Substitutions in a nanobody directed at an SDR family oxidoreductase

The starting design is a 126-residue nanobody (VHH) that sets all three CDR loops against helices, a strand and a loop of its target, an SDR family NAD(P)-dependent oxidoreductase from the Terrabacteria group. All structures and outcomes described here are computed predictions, not measurements.

Target sequence: MVENKVVVITGASSGIGQATALRLAQGGAKVVLSARRVERLKEIVHQITEAGGSASYMGADATSMKDVQALADFAVHTYGTIDVWVNNAGLMPLSFLNTHI

Starting nanobody: QVQLQESGGGLVQAGGSLTLSCAVSGLTFIMYNMGWFRQAPGKEREFVAAIDVADGNTYYTDSVKGRFTISRDNAKNTVFLQMNSLKPEDTAVYYCAALYPGYRPTTYYATDVAYWGQGTQVTVSS

Predicted structure:
Amino acid sequence: MVENKVVVITGASSGIGQATALRLAQGGAKVVLSARRVERLKEIVHQITEAGGSASYMGADATSMKDVQALADFAVHTYGTIDVWVNNAGLMPLSFLNTHI
Amino acid sequence: QVQLQESGGGLVQAGGSLTLSCAVSGLTFIMYNMGWFRQAPGKEREFVAAIDVADGNTYYTDSVKGRFTISRDNAKNTVFLQMNSLKPEDTAVYYCAALYPGYRPTTYYATDVAYWGQGTQVTVSS
Repeated sequence: MVENKVVVITGASSGIGQATALRLAQGGAKVVLSARRVERLKEIVHQITEAGGSASYMGADATSMKDVQALADFAVHTYGTIDVWVNNAGLMPLSFLNTHI
Repeated sequence: QVQLQESGGGLVQAGGSLTLSCAVSGLTFIMYNMGWFRQAPGKEREFVAAIDVADGNTYYTDSVKGRFTISRDNAKNTVFLQMNSLKPEDTAVYYCAALYPGYRPTTYYATDVAYWGQGTQVTVSS
């Protein structure tokens, strides 16, 4: 159950990251998309929002601790919390073990 | 550690022009939208202009459309406000702002600001 969960996804501009963001938003999650290139992120957030979902974006270099902290601050500012952090661009199953412990 | 340093303010006659600059340090500039707000005496701080980092789209409050142009130089971590055809009612302290990004239709509010500059005075005399 991802409804109302706040999920940050790095590597969200294409591929599995994009597909994961779309699927989570369809399930009622509030999704914060991040990647180095922001132009595609804006398009994806627009698609989610037009479909009635909740999404926002921020460009970040996921290897930079300063950028990662700023992204986290943005997510908390926007949605009040972070429930799940998906840190890759490839196939990464949502870690329900981390959310159930 | 984050610093937004405005410059270019001053006194100018009505109909004149000024260019404001804002040098930004201590943050990753391409993570933020950038904007300008202003505060006239006795009024609340109001949105003036913003530039979207994702696509370069610009947004303006109605009273400055066609007269003001916002731009940014990502290589120099600098944002500019070109102000033409200045009017006495443009008299205010102008603040550079680093904005949380996201989907916004046409305007920004003070609650969208992650970091404020110190402000620079612009005074337009008749």

Numbering is sequential along each chain and follows no antibody scheme. In CDR1, T28 hydrogen-bonds to target D67, M31 lies against target M58, G59, A60, D67 and A70, and Y32 meets target M58. In CDR2, D52 and D55 form salt bridges with target K42, while A54 rests on target V38, K42 and Y57. In CDR3, Y100 and P101 together cover target Y57, M58, F74 and H77, and T111 makes a backbone hydrogen bond to that histidine.

1. D to E at position 55 seems to hurt predicted binding badly. The glutamate retains the salt bridge with target K42 but not the packing against it, and binder A54 loses contact with target V38 and K42. Charge alone is apparently insufficient here, and the starting design remains the running best.

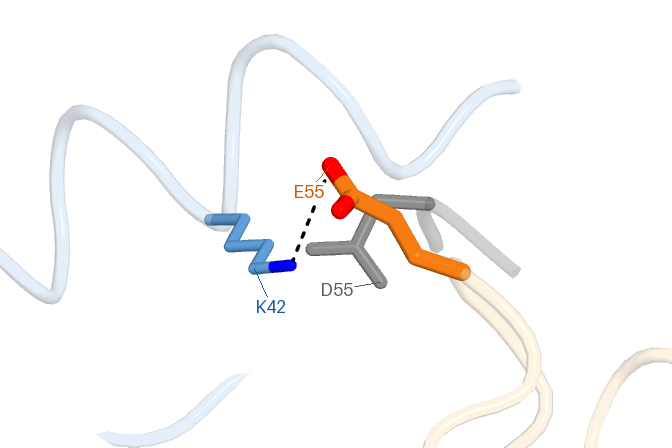
D to E at position 55 beside target K42, with the old side chain gray, the new one orange and target residues blue. The close-ups each come from a single predicted structure, whose polar contacts are dashed; only those that persist from model to model count as bonds in the text.

2. M to R at position 31 probably leaves the nanobody binding much less tightly, as modelled. Arginine gains a salt bridge with target D67 and a hydrogen bond to the backbone of target R36, but gives up target M58 and A70. Lost hydrophobic packing and a positive charge close to R36 plausibly outweigh the gains.

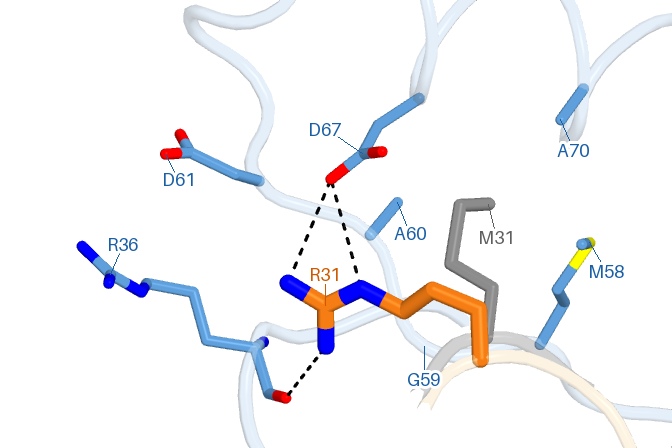
M to R at position 31, with target R36, M58, D67 and A70.

3. Y to K at position 103 has a roughly neutral influence on predicted binding. The tyrosine only grazes target H46 and Y57, and the lysine only grazes target T78, so little is lost or gained. The change is not carried forward.

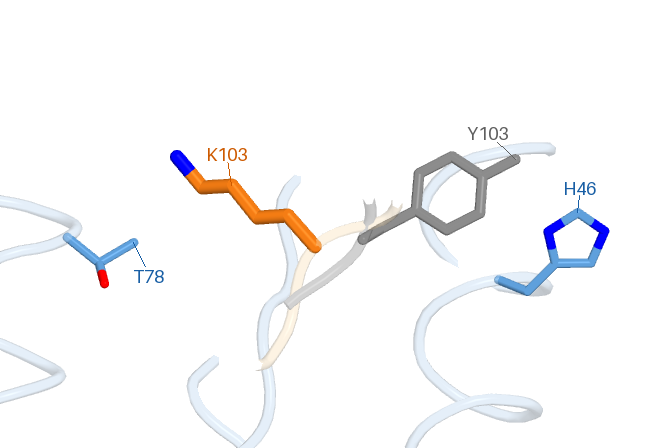
Y to K at position 103, with target H46 and T78.

4. Y to W at position 100 seems to help predicted binding. The larger ring system keeps target F74 and H77 and also reaches target M58 and D73. This wider coverage likely explains the gain, although binder P101 no longer rests on target Y57. The mutant becomes the running best.

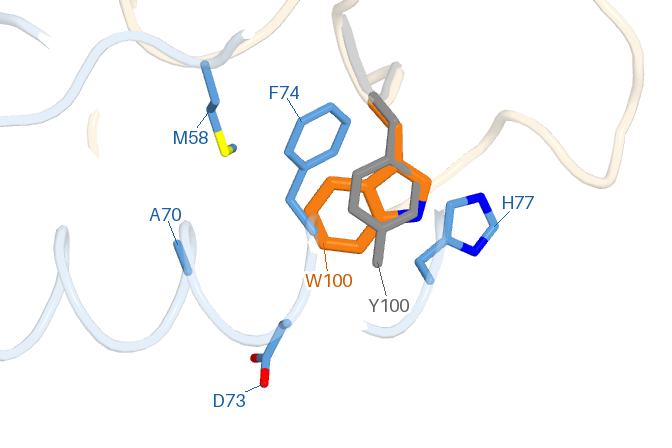
Y to W at position 100, with target M58, D73, F74 and H77.

5. Together, D to N at position 52, D to E at position 55 and G to S at position 102 are expected to leave the nanobody binding less tightly. N52 loses the salt bridge with target K42, E55 keeps its own, and S102 finds no lasting partner. Binder A54 also loses its packing. A loosened CDR2 may be responsible, but the individual effects cannot be separated.

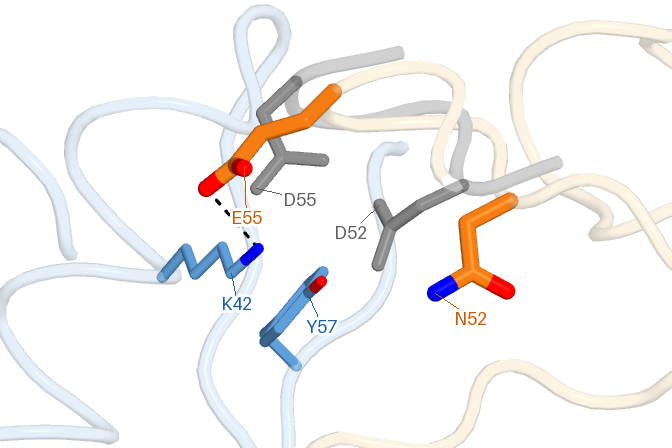
D to E at position 55 and D to N at position 52, with target K42 and Y57.

6. A to D at position 54 strongly disfavors binding in the prediction. The aspartate adds a salt bridge with target K42 and trades packing on target Y57 for a hydrogen bond, while binder D55 stops packing against K42. One possible cost is the crowding of a third carboxylate between binder D52 and D55, against a partly hydrophobic surface.

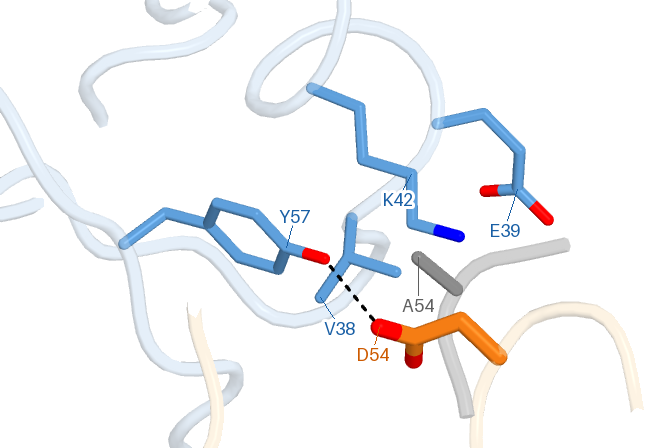
A to D at position 54, with target V38, E39, K42 and Y57.

7. L to E at position 27 seems to hurt predicted binding. The leucine merely brushes target K66, whereas the glutamate sits near the negative charge of target D67. Repulsion may shift the nanobody, since binder T28 and M31 each lose some packing and the hydrogen bond from binder T111 to target H77 disappears.

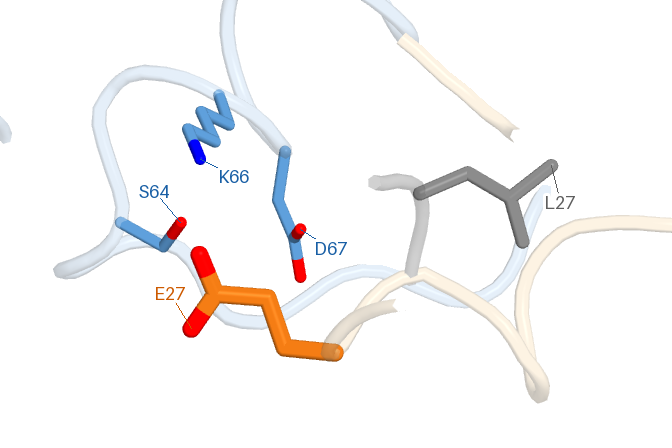
L to E at position 27, with the old binder laid onto the new pose beside target S64, K66 and D67.

8. D to L at position 55 probably leaves the nanobody binding less tightly, as computed. Leucine settles against target V38 and E39 but cannot pair with target K42, and binder D52 loses its salt bridge too. The new packing apparently fails to replace the two charge pairs.

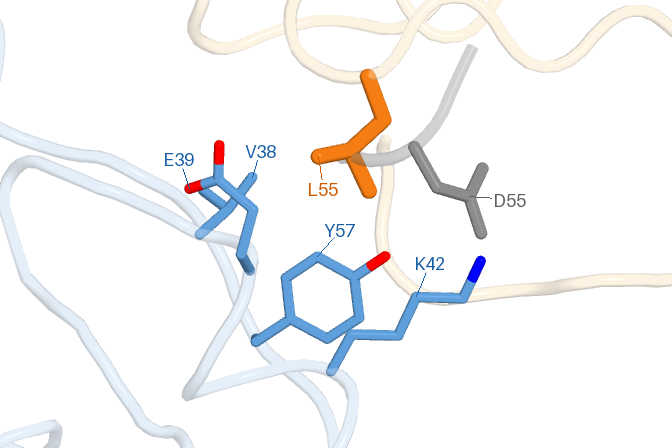
D to L at position 55, with target V38, E39, K42 and Y57.

9. D to S at position 55 strongly disfavors predicted binding. The small, neutral serine hardly reaches target K42, and the salt bridge from binder D52 and the hydrogen bond from binder T111 are both lost. With the glutamate and leucine mutants, this suggests that both the charge and the length of aspartate matter.

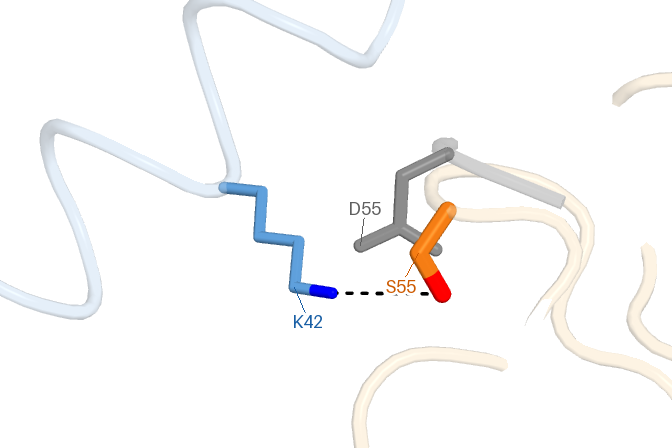
D to S at position 55, with target K42.

10. Y to L at position 103 seems not to matter for predicted binding. In the running best the tyrosine hydrogen-bonds to target H46, whereas the leucine makes no stable contact. That bond appears to contribute little, and the running best is unchanged.

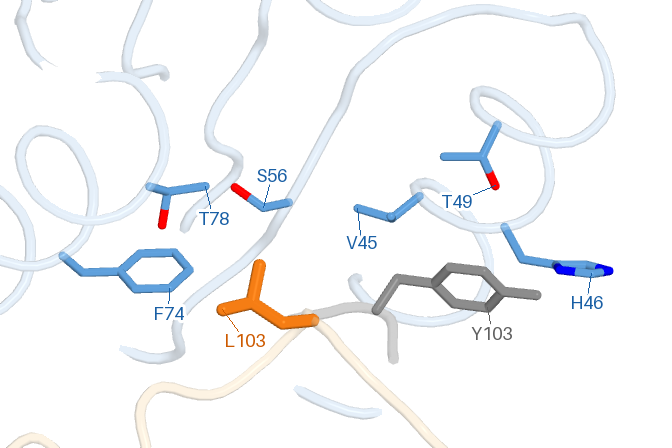
Y to L at position 103, with target V45, H46 and T49 among the residues drawn.

11. G to K at position 102 probably leaves the nanobody binding more tightly, as modelled. The glycine skims target Y57 and F74, the lysine skims only Y57, and binder A54 and D55 lose their packing against target K42. These contacts do not explain the gain. The mutant, carrying W100 and K102, becomes the running best.

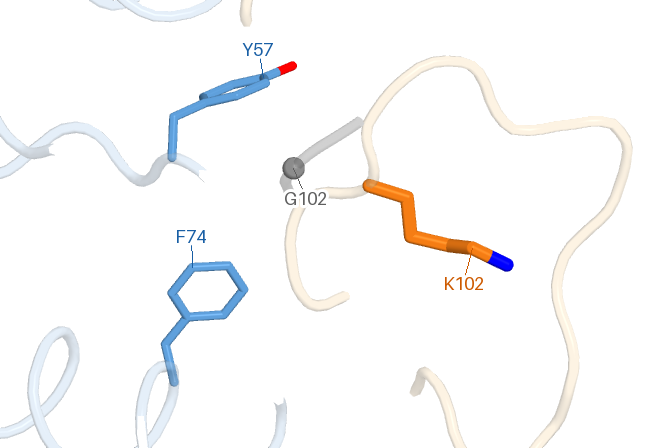
G to K at position 102, with target Y57 and F74.

12. D to P at position 52 disfavors predicted binding. In the running best the aspartate makes only glancing contact with target K42 and Y57. Proline makes no lasting contact, and binder A54 comes away from target V38. The cost may lie in the lost charge or in proline's constraint on the CDR2 backbone.

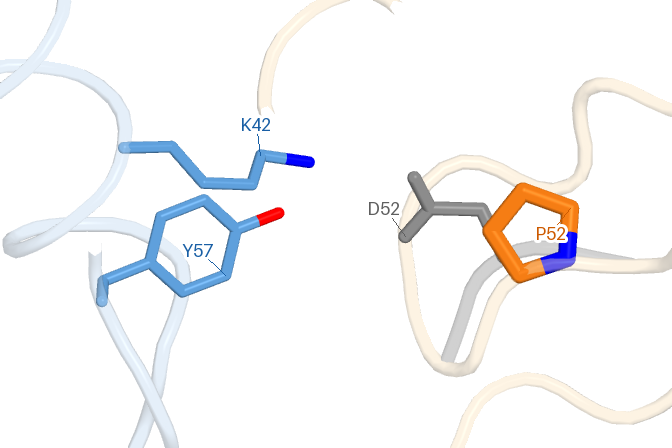
D to P at position 52, with target K42 and Y57.

13. The combination of D to N at position 55, Y to F at position 103 and D to T at position 112 seems to hurt predicted binding badly. N55 forfeits the salt bridge with target K42. F103 still lies against target V45 and H46 but loses target T49 and the hydrogen bond to H46, while binder position 112 stays marginal. The lost salt bridge is the likeliest cause, given the other mutants at position 55, but it is not isolated here.

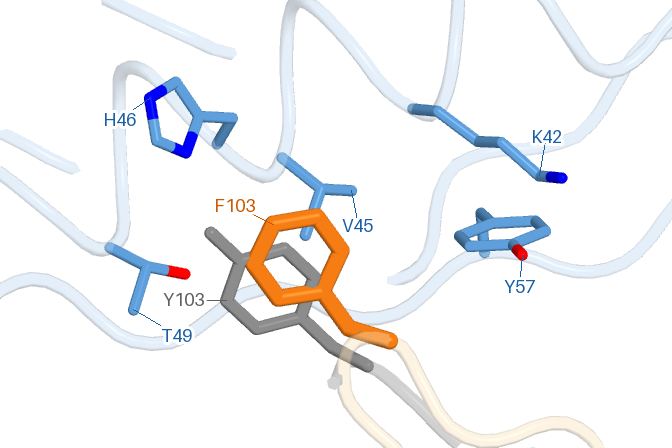
Y to F at position 103, with target V45, H46 and T49.

14. Together, T to D at position 28, Y to V at position 32 and P to L at position 101 are expected to leave the nanobody binding much less tightly. D28 brings a like charge to target D67 in place of a hydrogen bond, V32 loses target M58, and L101 exchanges target M58 and F74 for Y57. Binder I30 also takes over target G59 and A60 from binder M31. No single change can be blamed for this rearrangement.

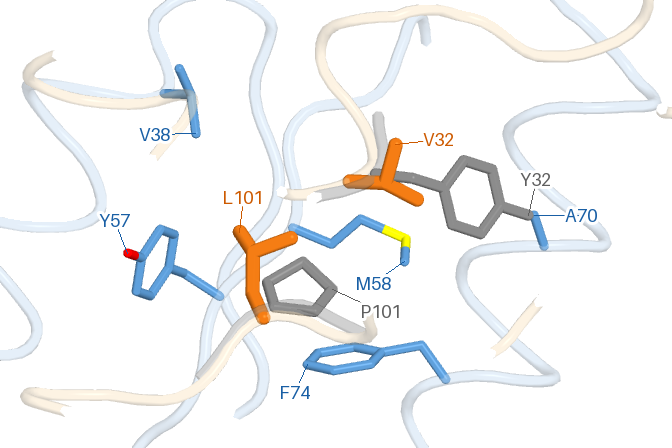
P to L at position 101 and Y to V at position 32, with target Y57, M58 and F74.

15. T to I at position 28 strongly disfavors binding in the prediction. Isoleucine lies against target K66 and D67 but lacks the hydroxyl with which threonine can hydrogen-bond to D67. No other contact is lost, which points to that bond as an important one.

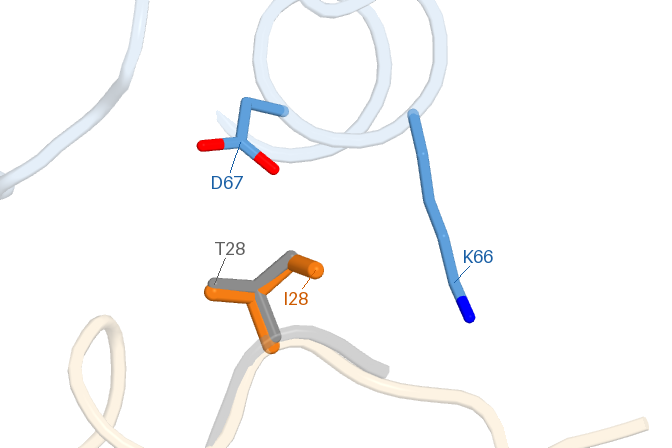
T to I at position 28, with target K66 and D67.

16. Y to F at position 32 seems to make little difference to predicted binding. Either ring rests on target M58, so the tyrosine hydroxyl appears dispensable. The running best keeps Y32.

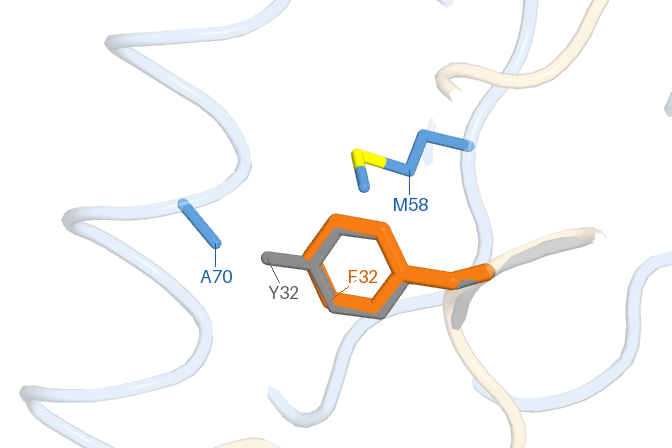
Y to F at position 32, with target M58 and A70.

17. Together, L to V at position 27, Y to P at position 103 and T to P at position 111 are expected to leave the nanobody binding about as tightly. V27 remains peripheral, P103 keeps target V45 and makes a backbone hydrogen bond to target H46, and P111 preserves the backbone bond to target H77. Added packing by binder A54, D55 and R104 may offset the lost ring. None of the changes is retained.

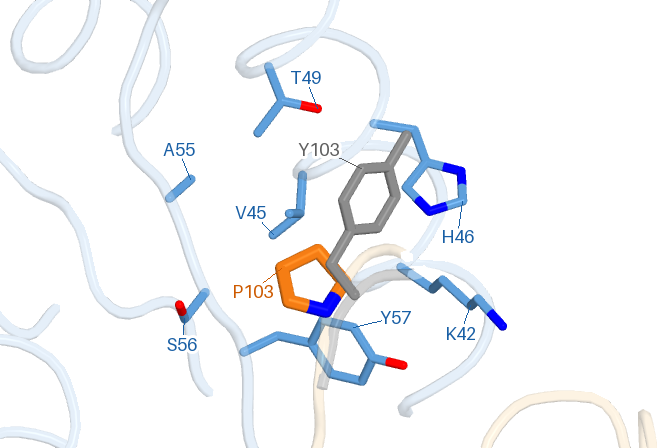
Y to P at position 103, with target V45, H46 and T49.

18. The combination of I to N at position 30, N to D at position 33 and W to Y at position 100 favors predicted binding. N30 only brushes target V38, position 33 has no stable contact before or after, and Y100 gives up target M58 and D73. However, binder A54 and D55 regain packing against target K42, as does binder P101 against target Y57. The benefit may therefore be indirect, and cannot be assigned to one change. This mutant becomes the running best.

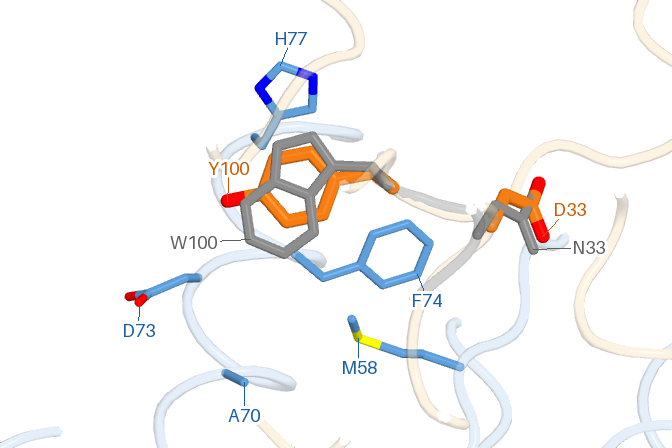
W to Y at position 100 and N to D at position 33, with target M58, D73, F74 and H77.

19. Y to F at position 100 seems to hurt predicted binding. Both rings lie against target F74 and H77, so the contacts leave the loss unexplained. Tyrosine and tryptophan each carry a polar group that phenylalanine lacks, which may suit this site. Y100 is kept.

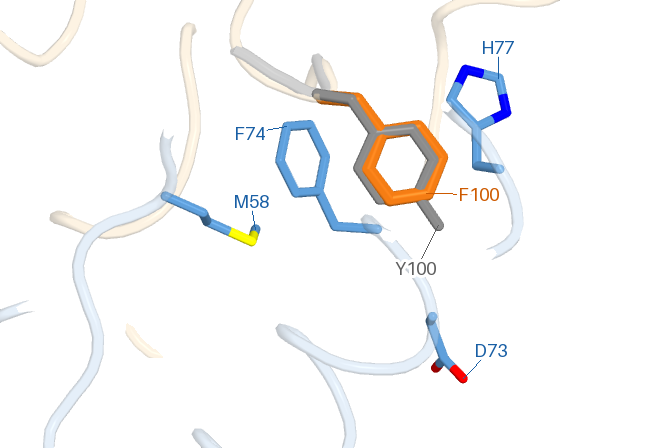
Y to F at position 100, with target M58, D73, F74 and H77.

The best design overall is mutant 18, which has a confidently modelled interface and is predicted to bind far better than the starting design. It differs by I to N at position 30, N to D at position 33 and G to K at position 102. It retains the starting contacts, and its Y103 now lies along target K42, V45, H46 and T49, with a hydrogen bond to H46.

Final nanobody: QVQLQESGGGLVQAGGSLTLSCAVSGLTFNMYDMGWFRQAPGKEREFVAAIDVADGNTYYTDSVKGRFTISRDNAKNTVFLQMNSLKPEDTAVYYCAALYPKYRPTTYYATDVAYWGQGTQVTVSS

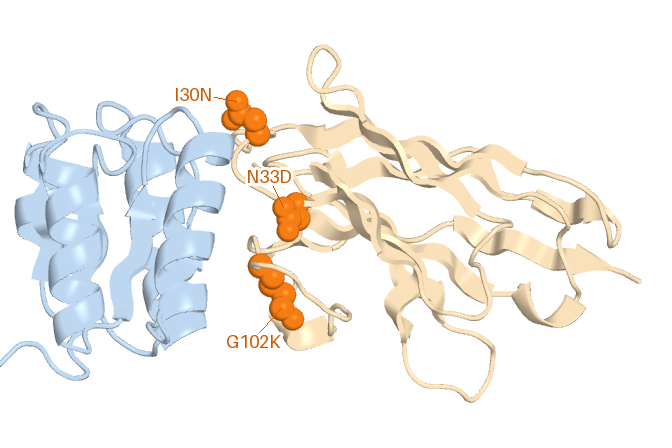
The final complex, with the target pale blue, the nanobody pale orange and the side chains that differ from the start as orange spheres.

Against this target, the predictions favor a binder that holds three patches. In CDR1, they favor threonine at 28 to hydrogen-bond with target D67, methionine at 31 across the target loop from M58 to A60, and an aromatic ring at 32. In CDR2, they favor aspartates at 52 and especially 55 around target K42, with a small, neutral alanine at 54. In CDR3, they favor tyrosine or tryptophan at 100 against target F74 and H77, beside the retained P101. Lysine at 102 is also favored, as is the set N30, D33 and Y100, although positions 30, 33 and 102 make little direct contact. Position 103 tolerates varied side chains. The predictions argue against acidic residues near target D67, arginine at 31, an extra carboxylate at 54, phenylalanine at 100 and replacement of binder D55, even by glutamate.